Side-chain swaps in an antibody Fv against human C2orf76

The starting design is an antibody Fv modelled against a largely helical patch of human UPF0538 protein C2orf76. All structures and binding effects here are predictions, and nothing has been measured.

Target: MAPGEVTITVRLIRSFEHRNFKPVVYHGVNLDQTVKEFIVFLKQDIPLRTNLPPPFRNYKYDALKIIHQAHKSKTNELVLSLEDDERLLLKEDSTLKAAGIASETEIAFFCEEDYKNYKANPISSW

Starting design: VH: QVQLVQSGAEVKKPGASVKVSCKAFGYNLLMSIIHWVRQAPGQGLEWVGWIRLSDGDTNYAQKFQGRVTMTRDTSISTAYMELSRLRSDDTAVYYCARPGPEQVGLAIWGQGTMVTVSS VL: DIQMTQSPSSVSASVGDRVTIACRASESNDDELNWYQQRPGKAPQLLIYANNKLESGVPSRFSGSGSGTDFTLTINSLQPEDFATYYCQQRHGWHTTFGGGTKLEIK

In silico complex, binder last:
């Protein structure tokens, strides 16, 4: 593994309301790339992951946020903190390193519009 | 900035196998997915399959299942496509291609490798 | 098993003309459509990605449109270098499918 390359977990979030998520592990992630480049890579790679069900492969992910929670997500629990967007939402023109990504960082990948809608009216579905 | 360079032309007899290489040069090479696309003379583009360089995962078009094998050597950033039990209708230019760093379309293409299958 | 059908398969046109090329998917999916130009003896080149976004260096006379199952490439004011074959392409599942191609010839 070359210098500046790490292993990270990307949590794919389809629905905040229904807590519909799946993790994907990426090895050899180059921290010198931009957030924009990494988002494009994820959009290239995720649709081709044969171990992901179609709803996760085709969803319109476009934003990344660092997950600071120490515990693993569970069914019917909030899987991404709604706090601290100014610090934890990744800015597209930053490198992954400058955005605070390091080895074993977990980041959420989601639809920004869905996130904003949920944040404005956070109702869990039963 | 990212380039794909393919091995030279091949002439094969029916029943033989051919192995075409595609060497990647540039930045962030191991996170690539390499597609193989062929084009018979005077015909359109036909997708053969892809390989993910990082883990070697593959997916093949149904037409080529059982005859194509895609492999890679990460130490030299090279993908391979091997097609076995060649027929005259396998005569084609074989391209490798990959997405670019800022778009999801296949922005980067190798120069093509002509494979001729003749008796 | 999604198929891509391009029409017309061939079109004759003059420099300065407007040409429209259609691409139809047999089923709707959520994936974005790409267009490629292939000049004789050359590898294909990405022209348009994500239905309507121009690749770097592509002249503004090219435009893409459409969604669902129906997509269109339009070339305004044809130039001599535009006489080539055009292919649409879309991901279907974890496979990739190209259209049959449209050959644009000088009249």
């Amino acid at each position: 593994m070359a210098p500046g390359e790490v292993t990270i977990t990307v949590r794919l979030i389809r629905s905040f309301e229904h807590r519909n998520f799946k993790p994907v592990v990426y090895h050899g992630v180059n921290l010198d790339q931009t957030v924009k480049e990494f988002i494009v890579f994820l959009k290239q790679d995720i649709p081709l992951r044969t171990n992901l069900p179609p709803p996760f492969r085709n969803y319109k992910y476009d934003a990344l946020k660092i997950i600071h929670q120490a515990h693993k997500s569970k069914t019917n629990e909030l899987v991404l903190s709604l706090e601290d967007d100014e610090r934890l939402l990744l800015k597209e023109d930053s490198t992954l390193k400058a955005a605070g990504i390091a080895s074993e960082t977990e980041i959420a990948f989601f639809c920004e519009e869905d996130y904003k809608n949920y944040k404005a009216n956070p109702i869990s579905s039963w | 900035q990212v380039q794909l360079v393919q091995s030279g032309a091949e002439v094969k007899k029916p029943g033989a196998s051919v192995k075409v290489s595609c060497k990647a040069f540039g930045y962030n090479l191991l996170m690539s997915i390499i597609h193989w696309v062929r084009q018979a003379p005077g015909q359109g583009l036909e997708w053969v399959g892809w390989i993910r360089l990082s883990d070697g995962d593959t997916n093949y078009a149904q037409k080529f299942q059982g005859r194509v094998t895609m492999t890679r050597d990460t130490s030299i950033s090279t993908a391979y496509m091997e097609l076995s039990r060649l027929r005259s209708d396998d005569t084609a230019v074989y391209y490798c291609a990959r997405p670019g760093p800022e778009q999801v379309g296949l922005a980067i293409w190798g120069q093509g490798t002509m494979v001729t299958v003749s008796s | 098993d999604i198929q891509m059908t391009q029409s017309p398969s061939s079109v004759s046109a003059s420099v300065g003309d407007r040409v429209t090329i259609a691409c139809r998917a047999s089923e709707s999916n959520d994936d974005e459509l790409n267009w490629y130009q292939q000049r004789p003896g050359k590898a294909p080149q990405l022209l348009i990605y994500a239905n309507n976004k121009l690749e770097s260096g592509v002249p503004s006379r090219f435009s893409g449109s459409g969604s669902g199952t129906d997509f269109t490439l339009t070339i305004n004011s044809l130039q001599p270098e535009d006489f080539a074959t055009y292919y649409c392409q879309q991901r279907h599942g974890w496979h990739t499918t190209f259209g049959g191609g449209t050959k644009l010839e000088i009249k």

Numbering is sequential along each chain. Binder residues are marked heavy-chain or light-chain, and unmarked residues are the target's.

Heavy-chain I33 and W50 and light-chain R91 and W94 gather around the target's L48. Heavy-chain R52 forms a salt bridge with D45, the CDR-H3 backbone hydrogen-bonds to Q44, and heavy-chain M31 lies against V29, F38 and F41.

The first mutant swaps Q to E at heavy-chain position 103, whose backbone bonds to Q44, and N to D at light-chain position 52, which has no steady contact. The prediction rates the pair detrimental. The backbone bond survives, but heavy-chain V104 leaves Q44. Added negative charge may be unwelcome beside this partly acidic helix.

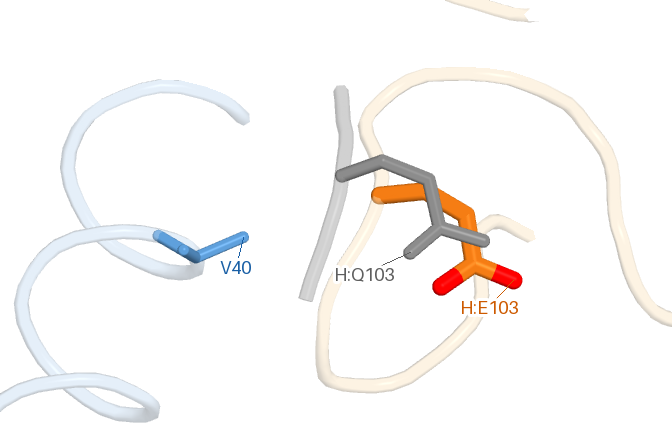
Heavy-chain Q to E at position 103 near target V40, with the old side chain gray, the new orange and the target blue. Here and below, any dashes link polar atoms that lie close in one sampled model; only those that persist from model to model count as bonds in the text.

Next come I to K at heavy-chain position 33, which touches L48, and V to S at heavy-chain position 104, which touches K43 and Q44. With these swaps, the modelled complex weakens greatly. No reliable pose emerges, plausibly because two hydrophobic contacts turn polar.

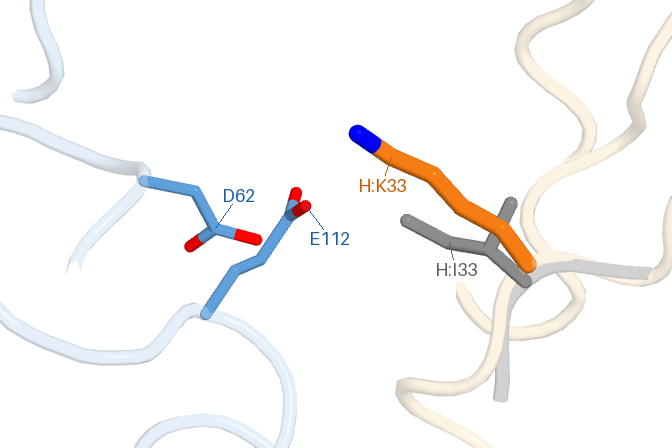
Heavy-chain I to K at position 33, with target D62 and E112 and the old binder overlaid on the new pose.

Two heavy-chain swaps follow: R to M at position 52, the partner of D45, and E to K at position 102, which grazes K36 and V40. The predicted consequence for complex formation is a large loss. The binder's placement becomes uncertain. Removing the salt bridge is a likely cause, though a lysine near K36 could contribute.

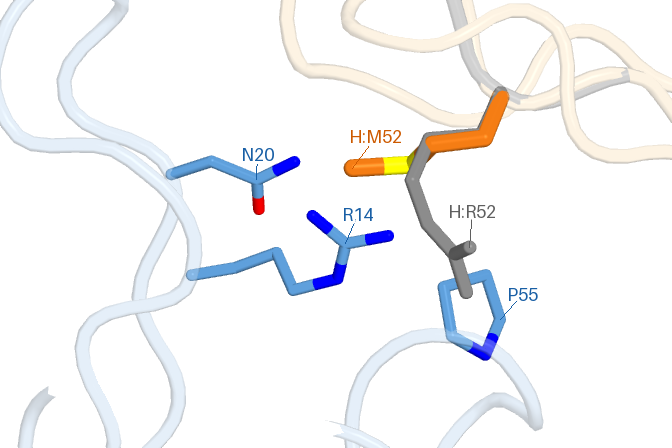
Heavy-chain R to M at position 52, with target R14, N20 and P55 and the old binder overlaid on the new pose.

The heavy chain then takes N to T at position 28, which brushes N30 and Q33, and I to V at position 33, on L48. Predicted binding stays about level. The pose shifts, but valine still reaches L48, suggesting that a smaller hydrophobe suffices.

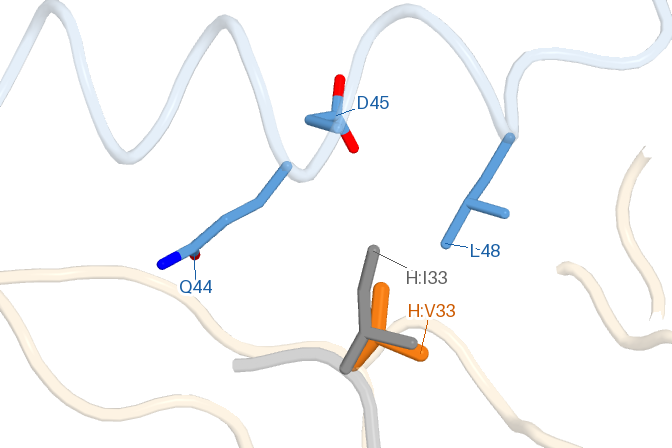
Heavy-chain I to V at position 33, with target Q44, D45 and L48.

In the light chain, N to D at the noncontacting position 52 joins W to V at position 94, which rests on L48, T50 and R57. The predicted outcome is a large gain of affinity, making this the best design so far. Valine keeps L48 and T50 and releases R57, while the aspartate finds no partner. The compact side chain may fit better, though the contacts hardly explain so large an effect.

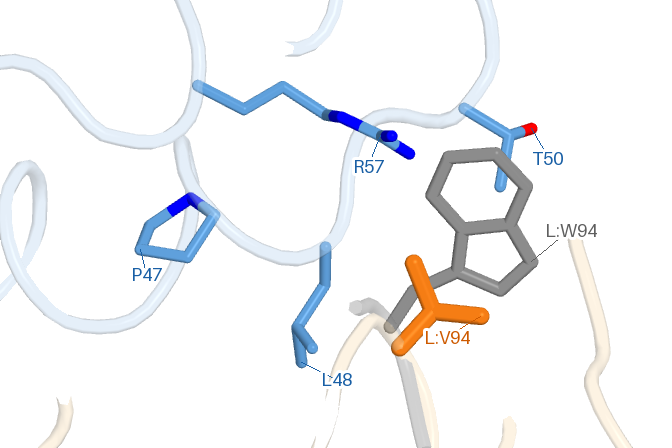
Light-chain W to V at position 94, with target P47, L48, T50 and R57.

On that background come M to Q at heavy-chain position 31, against V29, F38 and F41, and G to S at light-chain position 93, which skims P47 and L48. The computed verdict is inconsequential. Glutamine keeps F41 and hydrogen-bonds to Q33, perhaps offsetting lost packing, while serine remains marginal.

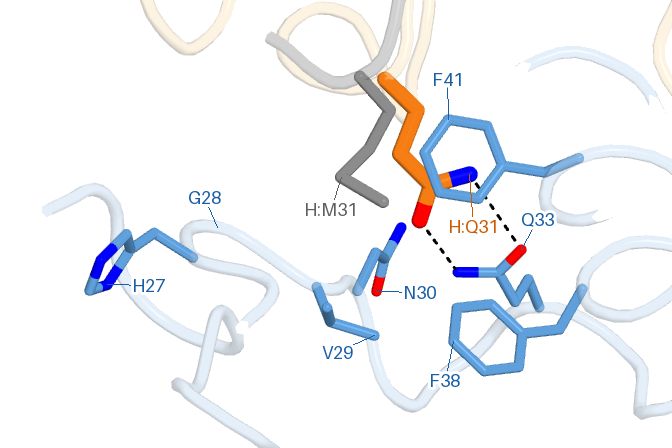
Heavy-chain M to Q at position 31, with target V29, Q33, F38 and F41.

Another heavy-chain mutant has N to T at position 28, now bonded to Q33, and E to L at position 102, near the like-charged E37. The modelled complex holds much as before. Leucine meets K36 and E37 while threonine loses contact, so relieved repulsion may balance a lost hydrogen bond.

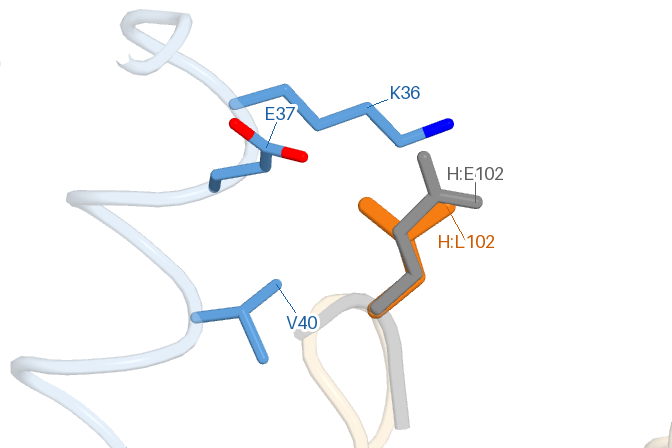
Heavy-chain E to L at position 102, with target K36, E37 and V40.

The light chain next takes R to Y at position 91, against P47 and L48, and V to W at position 94, against L48 and T50. The expected effect on complex formation is a large loss. There is no dependable pose. Since earlier designs dock with this tryptophan, suspicion falls on the tyrosine or on crowding between the two.

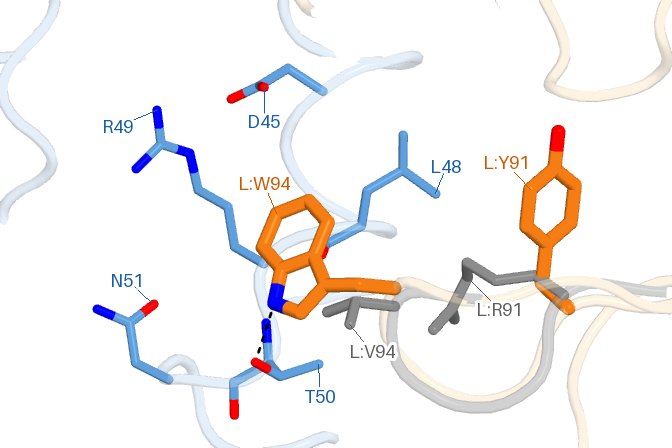
Light-chain R to Y at position 91 and V to W at position 94, with target L48, R49 and T50 and the old binder overlaid on the new pose.

In the heavy chain, W to Y at position 50, on L48, accompanies V to Y at position 104, now only grazing Q44. Predicted binding goes down sharply. The first tyrosine retains L48 and the second spreads over V40, K43 and Q44, but heavy-chain P99 and G100 lose Q44. The added bulk may displace CDR-H3.

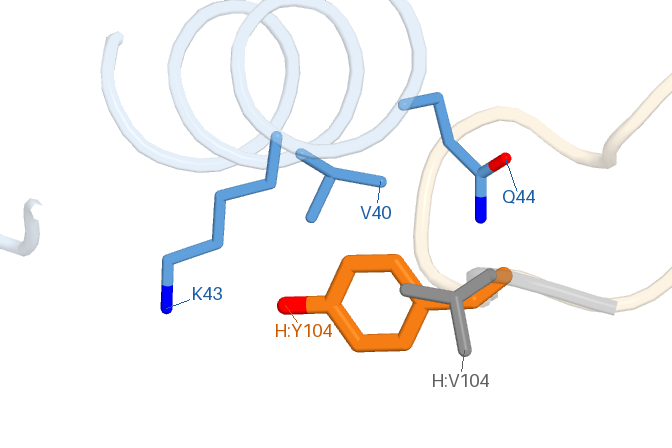
Heavy-chain V to Y at position 104, with target V40, K43 and Q44.

M to Q at heavy-chain position 31, on V29, F38 and F41, returns with P to L at heavy-chain position 101, which brushes E37 and V40. The prediction is a slight gain of affinity, and both swaps carry forward. Glutamine keeps F41 and bonds to Q33 and the N30 backbone, and heavy-chain Y27 gains bonds to the target backbone. Leucine makes little contact, so any contribution may come through loop shape.

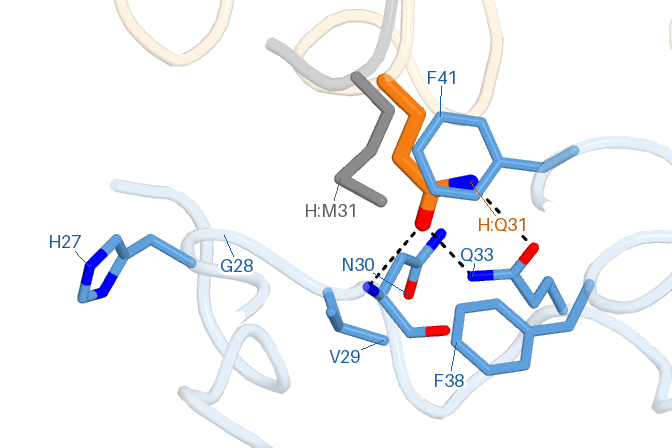
Heavy-chain M to Q at position 31, with target N30, Q33 and F41.

The next mutant has Q to M at heavy-chain position 31, touching N30, Q33 and F41, and V to W at light-chain position 94, touching L48 and T50. It is predicted to be detrimental. Both residues recover their original contacts. Since methionine and glutamine perform similarly in earlier mutants, tryptophan is the likelier liability.

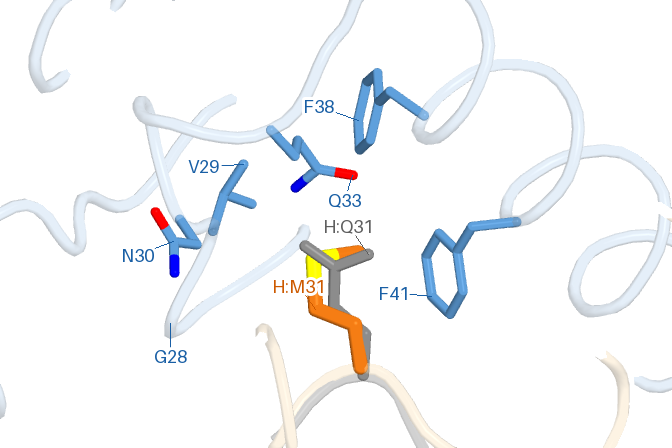
Heavy-chain Q to M at position 31, with target V29, F38 and F41.

E to M at heavy-chain position 102, near E37, is paired with R to W at light-chain position 91, on P47. Owing to these swaps, the modelled complex weakens greatly. Methionine lies against K36, tryptophan trades P47 for L48, and heavy-chain Y27 loses its bonds to the target backbone. With leucine tolerated at heavy-chain position 102, the tryptophan looks more suspect.

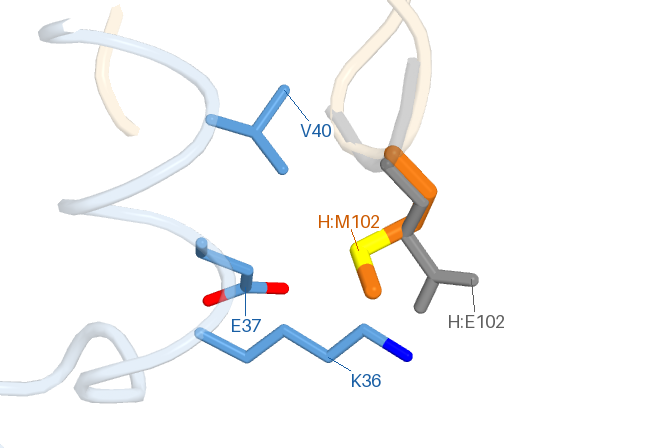
Heavy-chain E to M at position 102, with target K36, E37 and V40.

The heavy chain now takes N to S at position 28, bonded to Q33, and I to H at position 33, against Q44, D45 and L48. This makes little difference to predicted complex formation. Serine only brushes N30, but histidine preserves packing with D45 and L48, which may be enough.

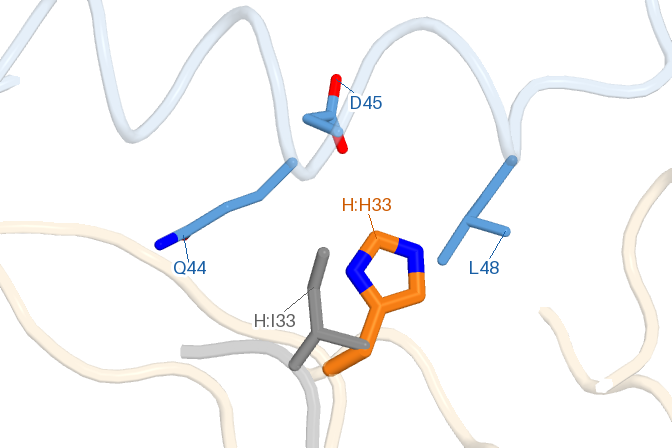
Heavy-chain I to H at position 33, with target Q44, D45 and L48.

Also in the heavy chain come L to V at position 29, without steady contact, and P to G at position 99, against Q44. Predicted binding goes up, and this becomes the best design so far. Valine stays clear of the target, glycine merely grazes Q44, and heavy-chain E102 now reaches K36. Removing proline may let CDR-H3 settle, though neither swap is tested alone.

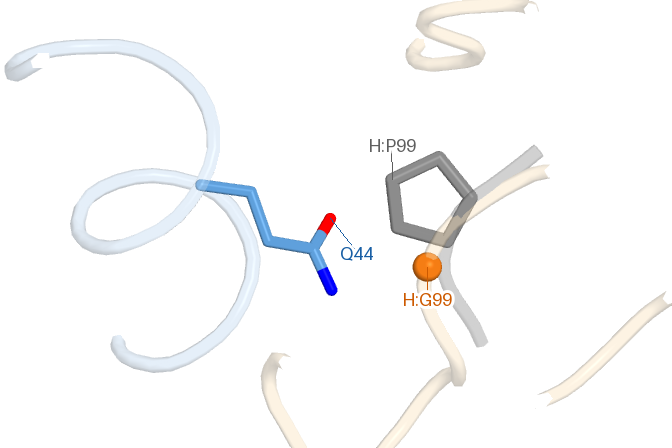
Heavy-chain P to G at position 99, with target Q44.

W to F at heavy-chain position 50, on L48, joins E to W at heavy-chain position 102, salt-bridged to K36 but close to E37. The prediction rates them inconsequential. Phenylalanine keeps L48, and tryptophan covers K36 and E37, apparently exchanging mixed electrostatics for packing.

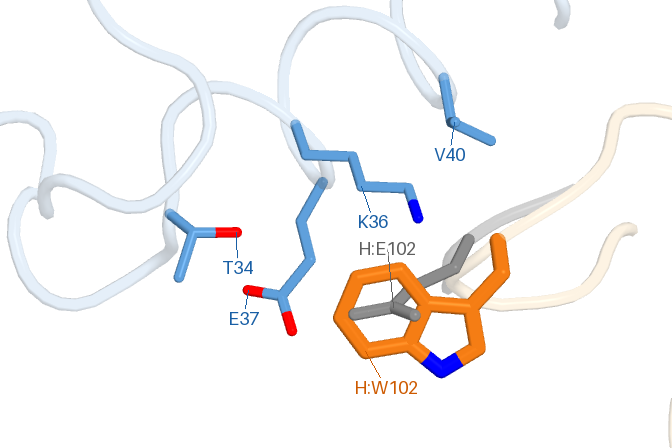
Heavy-chain E to W at position 102, with target T34, K36, E37 and V40.

Q to D at heavy-chain position 103, backbone-bonded to Q44, accompanies R to W at light-chain position 91, on P47. The modelled complex weakens. The backbone bond persists, and tryptophan again leaves P47 for L48. Either that shift or the added acid could be responsible.

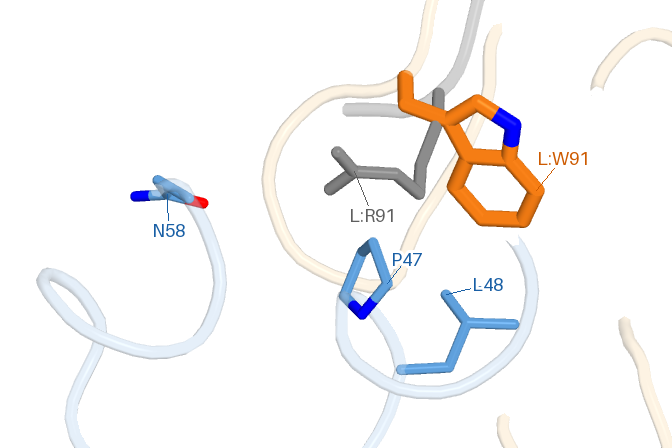
Light-chain R to W at position 91, with target P47, L48 and N58.

Another heavy-chain pair is L to N at position 30, which skims E5, and I to Y at position 33, against D45 and L48. The computed consequence for binding is negligible. Tyrosine adds hydrogen bonds to D45, while asparagine has no steady partner. Heavy-chain Y27 and N28 lose bonds to Q33, possibly cancelling the benefit.

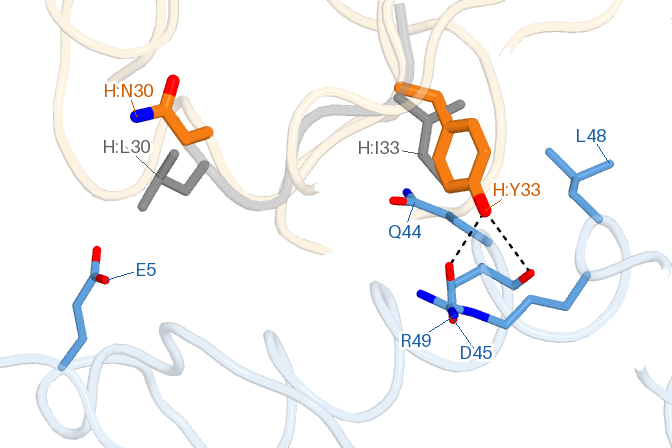
Heavy-chain I to Y at position 33 and L to N at position 30, with target E5, D45 and L48.

N to T at heavy-chain position 28, touching N30 and Q33, is combined with R to V at light-chain position 91, on P47. The predicted outcome is a loss of affinity. Threonine rests on Q33, while valine loses P47 and scarcely reaches L48. Threonine appears in neutral mutants earlier, so the short valine is the likelier cause.

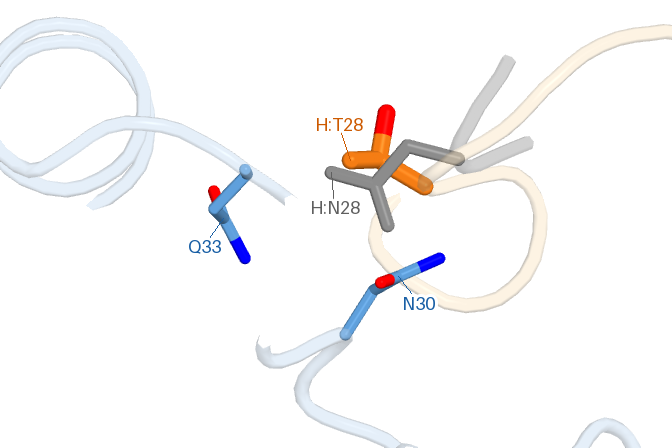
Heavy-chain N to T at position 28, with target N30 and Q33.

The best design overall is predicted to bind far better than the start. Its heavy chain carries L to V at position 29, M to Q at 31, P to G at 99 and P to L at 101. Its light chain carries N to D at position 52 and W to V at 94.

Final design: VH: QVQLVQSGAEVKKPGASVKVSCKAFGYNVLQSIIHWVRQAPGQGLEWVGWIRLSDGDTNYAQKFQGRVTMTRDTSISTAYMELSRLRSDDTAVYYCARGGLEQVGLAIWGQGTMVTVSS VL: DIQMTQSPSSVSASVGDRVTIACRASESNDDELNWYQQRPGKAPQLLIYANDKLESGVPSRFSGSGSGTDFTLTINSLQPEDFATYYCQQRHGVHTTFGGGTKLEIK

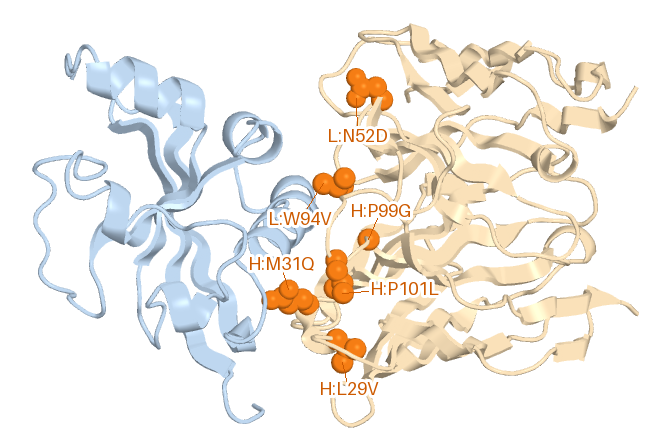
The final complex, with the target pale blue, the binder pale orange and side chains that differ from the start as orange spheres.

For this target, the predictions favor enclosing L48 with an aromatic at heavy-chain position 50, a compact valine at light-chain position 94 and an uncharged side chain at heavy-chain position 33, where I, V, H and Y all serve. They favor arginine both at heavy-chain position 52, facing D45, and at light-chain position 91, against P47. CDR-H3 does best with its backbone bonded to Q44, glycine at heavy-chain position 99 and valine at 104, while heavy-chain Y27 and Q31 supply hydrogen bonds around Q33. Heavy-chain positions 28 and 102 appear permissive.

Because the swaps come in pairs, individual blame remains an inference. Still, the predictions argue against replacing either arginine, restoring tryptophan at light-chain position 94, or giving the heavy chain lysine at 33, an acid at 103, or serine or tyrosine at 104.